# Interface edits in a nanobody against an ABM domain-containing protein

The target is an ABM domain-containing protein from Cytophagales.

Target sequence: MAQFFHHNAFGYCLRCPRTRHLHLCFGNLALVTTTAEFQEFRRFIEEEHERNYSAYRDPEARCIALRTPAERMALVISWQELEQLHEILENTALLLEVEGLLG

Starting nanobody, numbered sequentially along its chain: QVQLVESGGGLVQAGGSLRLSCAASGRTSGIRYMAWFRRAPGKEREFVAAISSSTGRTYYTDSVKGRFTISRDHAKNTVSLQMNSLRPEDTAVYYCAAMFLDEDTGKPYASWGQGTRVTVSA

This is the structural model for those sequences.
Amino acid sequence: MAQFFHHNAFGYCLRCPRTRHLHLCFGNLALVTTTAEFQEFRRFIEEEHERNYSAYRDPEARCIALRTPAERMALVISWQELEQLHEILENTALLLEVEGLLG
Amino acid sequence: QVQLVESGGGLVQAGGSLRLSCAASGRTSGIRYMAWFRRAPGKEREFVAAISSSTGRTYYTDSVKGRFTISRDHAKNTVSLQMNSLRPEDTAVYYCAAMFLDEDTGKPYASWGQGTRVTVSA
Repeated sequence: MAQFFHHNAFGYCLRCPRTRHLHLCFGNLALVTTTAEFQEFRRFIEEEHERNYSAYRDPEARCIALRTPAERMALVISWQELEQLHEILENTALLLEVEGLLG
Repeated sequence: QVQLVESGGGLVQAGGSLRLSCAASGRTSGIRYMAWFRRAPGKEREFVAAISSSTGRTYYTDSVKGRFTISRDHAKNTVSLQMNSLRPEDTAVYYCAAMFLDEDTGKPYASWGQGTRVTVSA
């Protein structure tokens, strides 16, 4: 059975029991990552969350462009979606650390 | 090299409140989170709440959201857990933890307190 870390209205993160990879799903996207890749993405989103904090009058407008590994492709999301993505990632990260403590 | 002392546990009726405190002493630099865990009779230790030492951001397990509040008093080097609307299911020994991350391996580790008993009667 999949190990569920966090979910909200925008998406979720879980661990696949077969592969042990993290499945991060939000909006129409699904990312399958190792733990190291998850942490890289989390740090990137934390930086974007800080850069885009509180300047927006319409939190639902999709006007935040996030770079992707493809040079001519960007992920465009709203402030509300970025907040929810940040929440998923930060709660998952803490629970991964807790899991490492408890064995 | 971090010592943690919990206090504030006891017996309370359902719907009541308790405030737990945890005093940290020794080498407190490097703490990433101060946290509360609990162990109910016959169960394994589970996470309850945490507060980031660097940002002050708080985290809660789902079953306590809206009822418990973790806070930190920087002047007294203490962390507290305000527990409101207590239920019999909250009965447990509550442990304070100082959470660290090993800089070389990236693995988390913790210093644990001895625990304080909370009993919630129907």

All structures and binding changes described here come from a model that predicts and scores interfaces, not from measurement.

## Contacts along the target's C-terminal helix

The first round changes P to I at position 108, in the binder's CDR3, where the proline rests against target E97, G100 and L101. The edit is predicted to destabilize the complex severely, and no reliable binding arrangement emerges. Proline restricts the backbone, so its removal may loosen the loop. The starting design remains the parent sequence, the best so far and the basis for the next edit.

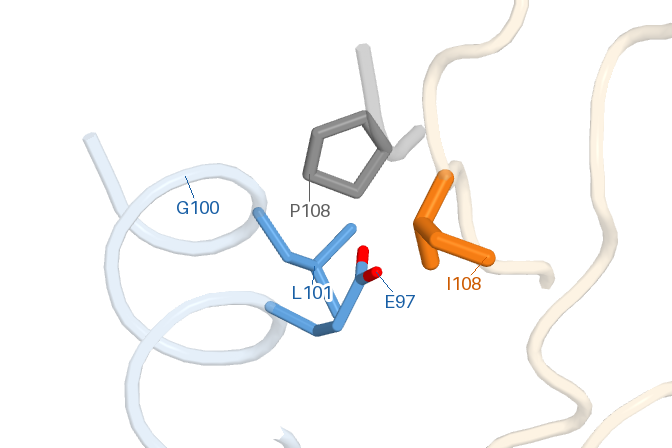
P to I at position 108 beside target E97, G100 and L101, with the old side chain gray, the new one orange and target residues blue. The close-ups each come from a single predicted structure, whose polar contacts are dashed; the text follows the consensus of the predictions, so the two can differ.

Round 2 changes Y to M at position 59 in CDR2, replacing a ring that lies against target E90, N91 and L94. The calculation is essentially indifferent, and the edit is not kept. Methionine retains target N91 and L94 and trades E90 for L95, while binder M99 gains contact with target L94. An aromatic ring therefore seems dispensable here.

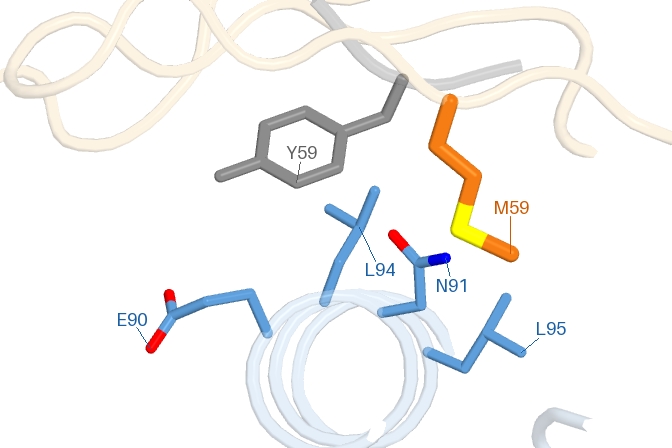
Y to M at position 59, with target E90, N91, L94 and L95.

Round 3 combines R to Q at position 57 with M to L at position 99. The arginine hydrogen-bonds to target H86, and the methionine touches target L101. This pair is far inferior to the parent sequence by the score and is discarded. The model cannot place the binder confidently, and either edit could be responsible.

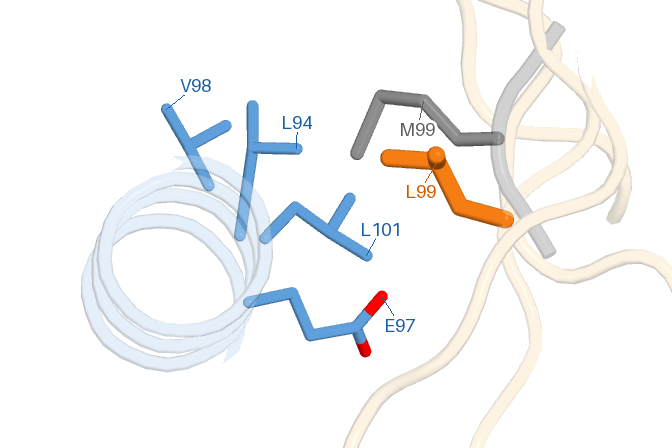
M to L at position 99, with target L94, E97, V98 and L101.

In round 4, R to T at position 57 accompanies Y to L at position 59, altering the partner of target H86 and the ring against target E90, N91 and L94. The calculation strongly disfavors the variant, which has no dependable pose and is dropped. Shortening both side chains may remove too much of the CDR2 contact surface.

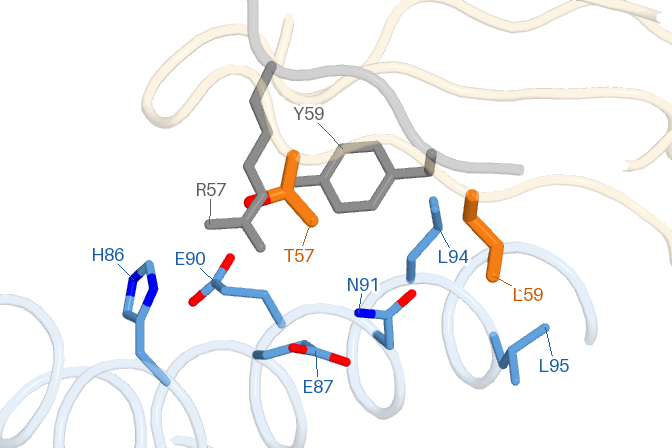
R to T at position 57 and Y to L at position 59, with target H86, E87, E90, N91, L94 and L95.

Round 5 returns to the proline against target E97, G100 and L101, changing P to N at position 108. Binding is predicted to diminish sharply, so proline stays. The bound geometry is uncertain, but a polar, more flexible asparagine plausibly supplies neither the ring's nonpolar surface nor its restraint.

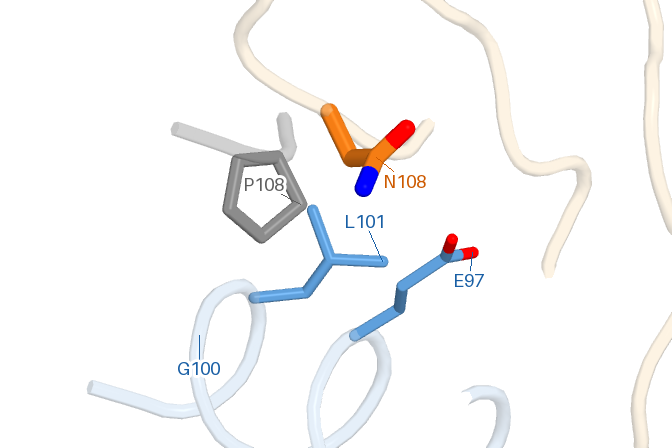
P to N at position 108, with target E97, G100 and L101.

The edits in round 6 are Y to I at position 33 in CDR1 and A to I at position 110 in CDR3, whose original residues touch target L94 and L101, respectively. Together they are expected to hurt greatly, and neither is retained. No convincing complex is modelled. Branched isoleucine might fit poorly at either site, but the effects cannot be separated.

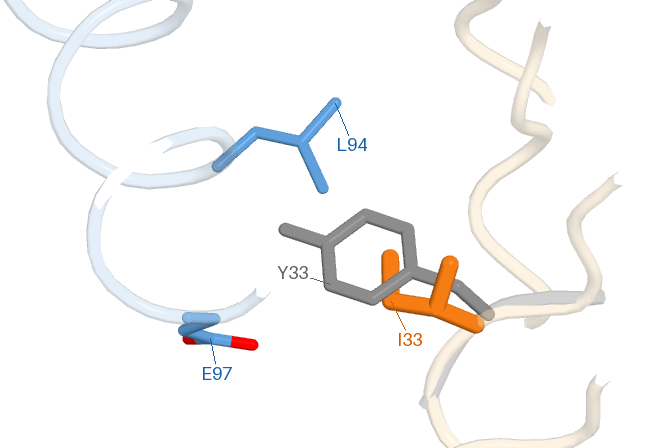
Y to I at position 33, overlaid on the earlier design's pose, with target L94 and E97.

Round 7 pairs Y to H at position 59 with P to A at position 108. The tyrosine contacts target E90, N91 and L94, and the proline target E97, G100 and L101. By the score, the variant is far inferior, and it is set aside without a trustworthy pose. Earlier rounds cast suspicion on the loss of proline, although histidine may contribute.

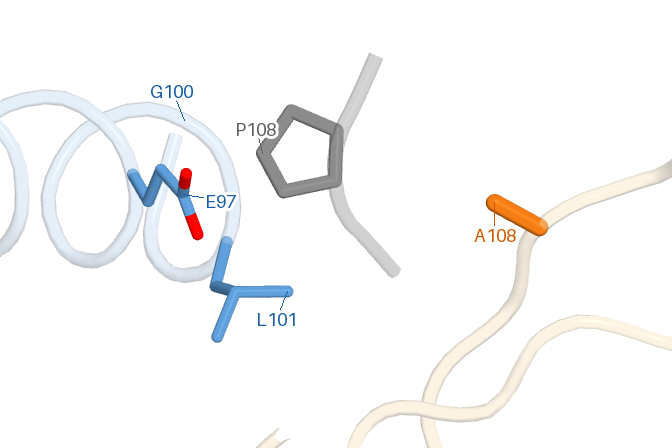
P to A at position 108, overlaid on the earlier design's pose, with target E97, G100 and L101.

Round 8 changes R to S at position 32, a CDR1 residue salt-bridged to target E97, and Y to L at position 59, against target E90, N91 and L94. The combination is predicted to destabilize the complex greatly and is not adopted. The binder's placement becomes uncertain. Losing the charge pair could explain this, but so could the leucine shared with round 4.

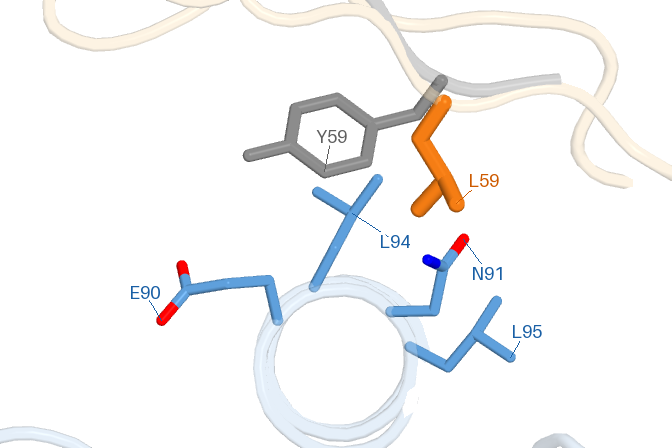
Y to L at position 59, overlaid on the earlier design's pose, with target E90, N91, L94 and L95.

## The nonpolar surface around target L94 and L101

Round 9 changes M to G at position 99, deleting the side chain that meets target L101. The calculation heavily disfavors this edit, and methionine is retained. No credible pose remains to inspect, but glycine probably leaves a gap in the packing and makes the base of CDR3 more mobile.

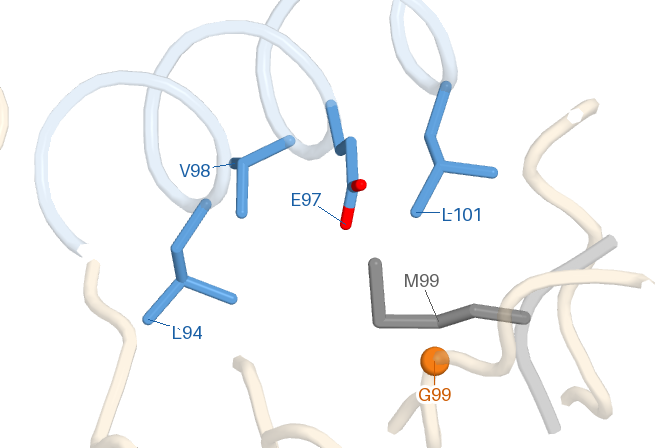
M to G at position 99, with target L94, E97, V98 and L101.

The same contact with target L101 is altered in round 10, by M to W at position 99. Predicted binding diminishes steeply, leaving the parent sequence unchanged. The model finds no secure fit. Since both removing and enlarging the side chain are costly, the site appears to need a particular size and shape.

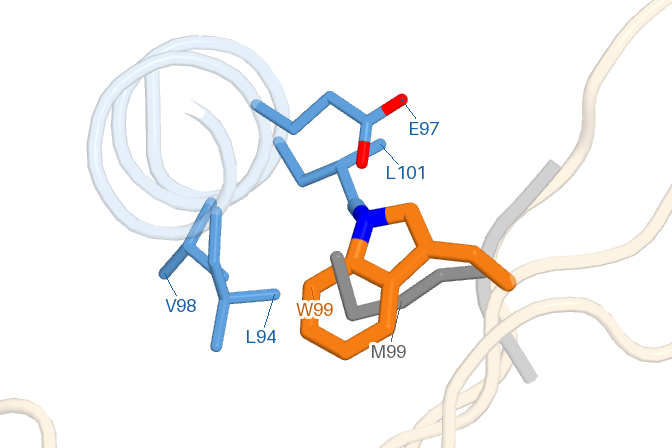
M to W at position 99, with target L94, E97, V98 and L101.

Round 11 changes A to I at position 50 in CDR2, where the alanine methyl group meets target L94. This is expected to hurt badly, and alanine stays. Without a reliable structure the cause is tentative, but isoleucine may crowd a target leucine already surrounded by binder Y33, F47 and Y59.

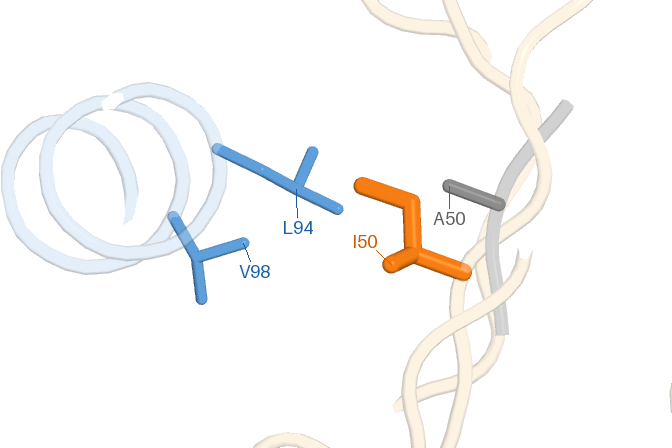
A to I at position 50, with target L94 and V98.

In round 12, P to Y at position 108 replaces the compact ring against target E97, G100 and L101 with an aromatic one. The variant is far inferior by the score and is dropped, again with no well-defined complex. Aliphatic, polar and aromatic replacements all fare alike, suggesting that proline's own geometry matters.

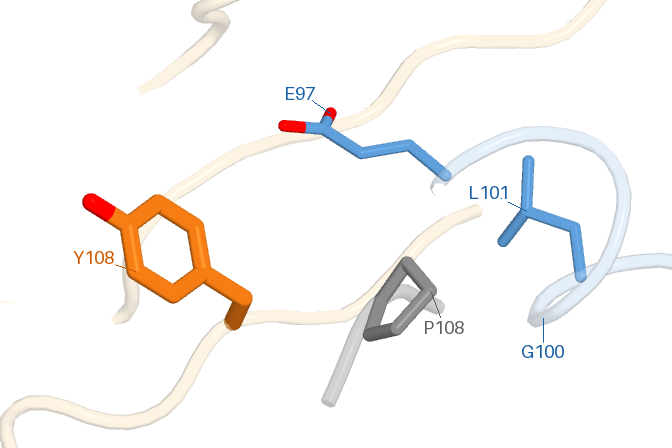
P to Y at position 108, overlaid on the earlier design's pose, with target E97, G100 and L101.

## Loop positions at the rim

Round 13 changes S to R at position 54, a CDR2 site with no consistent target contact. The edit is predicted to boost binding and enters the parent sequence. Arginine forms a salt bridge with target E46, while binder R57 gains packing against target E90. The long, positive side chain probably helps by reaching an acidic residue on another helix, beyond serine's range.

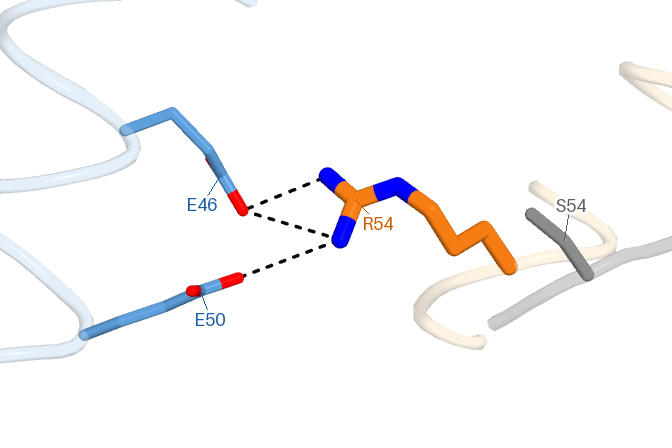
S to R at position 54, with target E46 and E50.

Round 14 changes G to Y at position 106 in CDR3, where glycine has no persistent partner on the target. The calculation favors the variant, which becomes the parent sequence. Tyrosine lies against target A36, Q39, E40 and R43 and hydrogen-bonds to R43. Elsewhere, binder R32 and R45 gain packing with target E97 and L102, respectively, and binder Y33 hydrogen-bonds to the backbone of target E90. Binder F47 loses target L95, and binder R57 loses target E90. The newly covered surface likely accounts for much of the benefit.

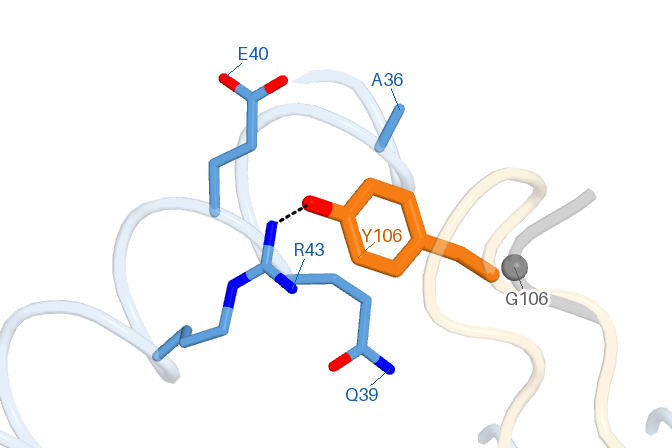
G to Y at position 106, with the old binder overlaid on the new pose, beside target A36, Q39, E40 and R43.

## The central contacts and their borders

Round 15 makes the edit M to L at position 99 alone. In the current parent sequence, methionine touches target L94, E97, V98 and L101. Leucine is predicted to destabilize the complex severely and is not kept. Of those contacts, only target L101 survives, and binder E103 loses a salt bridge to target R43. Together with the glycine and tryptophan results, this suggests that methionine's slender, flexible reach matters more than hydrophobicity alone.

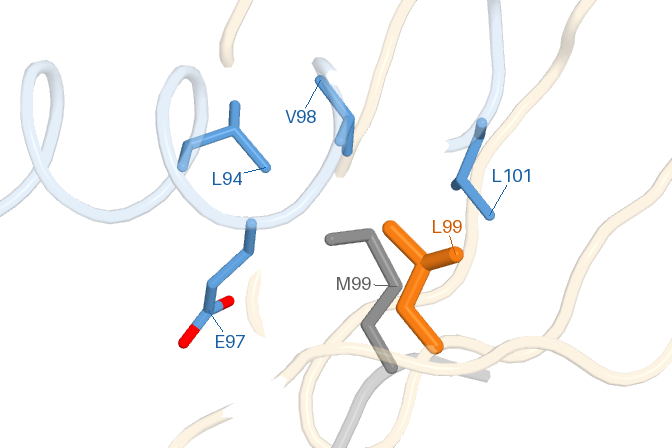
M to L at position 99, with target L94, E97, V98 and L101.

Round 16 combines Y to R at position 33 with Y to S at position 109. Binder Y33 lies against target E90 and L94 and hydrogen-bonds to the E90 backbone, whereas binder Y109 only grazes target L101. The pair is superior by the score, and both edits are carried forward.

Arginine preserves the backbone bond and the L94 contact while adding salt bridges to target E90 and E97; serine remains marginal. Binder Y59 gains target L95, and binder E103 gains a backbone hydrogen bond with target R43. Meanwhile, binder M99 loses target E97 and V98, and binder Y106 loses target A36. Charge complementarity is a plausible explanation, although neither edit is tested alone.

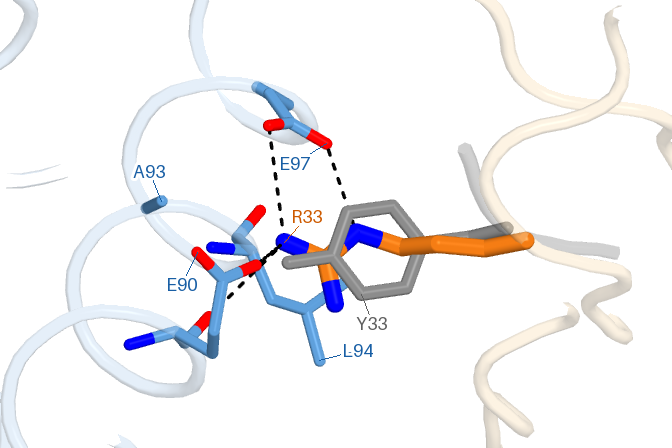
Y to R at position 33, with target E90, A93, L94 and E97.

Round 17 changes Y to N at position 59, where the ring now touches target N91, L94 and L95. The edit is expected neither to help nor to hurt appreciably, so tyrosine stays. Asparagine keeps target L94 and hydrogen-bonds to target N91, which may offset the lost packing.

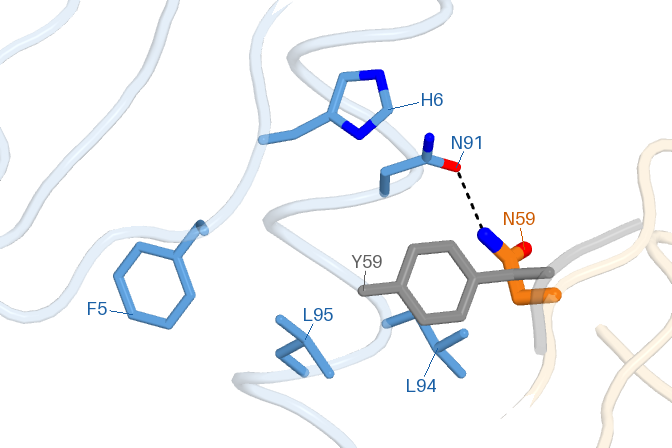
Y to N at position 59, with target F5, H6, N91, L94 and L95.

In round 18, Y to F at position 106 removes the hydroxyl from a ring resting on target Q39 and E40. The two designs are about equal by the score, and the parent sequence stands. Phenylalanine keeps those contacts and also touches target R43, implying that the ring matters more than its hydroxyl.

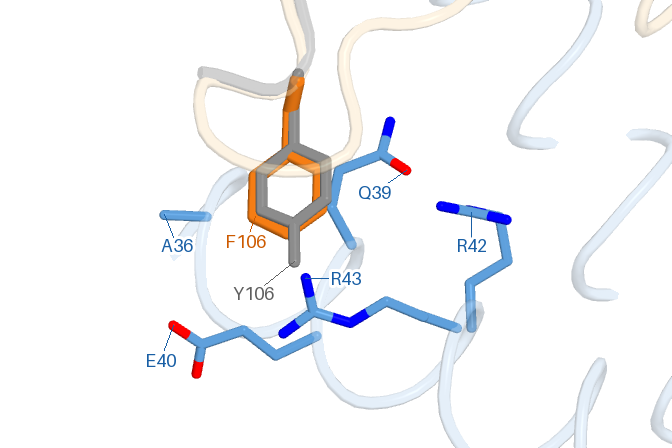
Y to F at position 106, with target A36, Q39, E40, R42 and R43.

## The interface as a whole

The best design is that of round 16, which has a confidently predicted interface and is far superior to the start by the score. It carries Y to R at position 33, S to R at position 54, G to Y at position 106 and Y to S at position 109.

Final sequence: QVQLVESGGGLVQAGGSLRLSCAASGRTSGIRRMAWFRRAPGKEREFVAAISSRTGRTYYTDSVKGRFTISRDHAKNTVSLQMNSLRPEDTAVYYCAAMFLDEDTYKPSASWGQGTRVTVSA

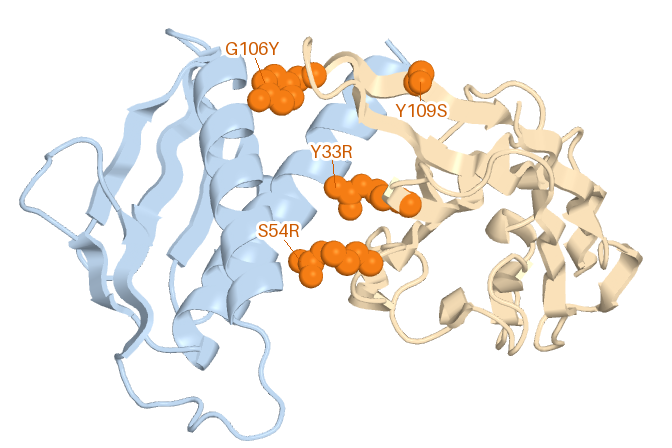
The final complex, with the target pale blue, the binder pale orange and side chains that differ from the start as orange spheres.

The predictions favor a closely fitted, largely nonpolar surface over target L94, V98, L101 and L102, supplied by binder F37, F47, A50, M99, P108 and A110, with additional packing from R45. Around it, they favor positive side chains facing acidic ones: binder R32 and R33 pair with target E90 and E97, binder R54 with target E46, and binder R57 with target E83. Among these arginines, only R54 has its benefit isolated. An aromatic ring at binder position 106 extends the interface over target Q39 and E40, while position 59 accepts tyrosine, methionine or asparagine.

The predictions argue against replacing binder P108 or M99, or enlarging A50 to isoleucine. Removing R32 or R57, or enlarging A110, is also suspect, though only on the evidence of paired edits. Overall, the calculation favors preserving the central packing and adding charged or aromatic contacts around it.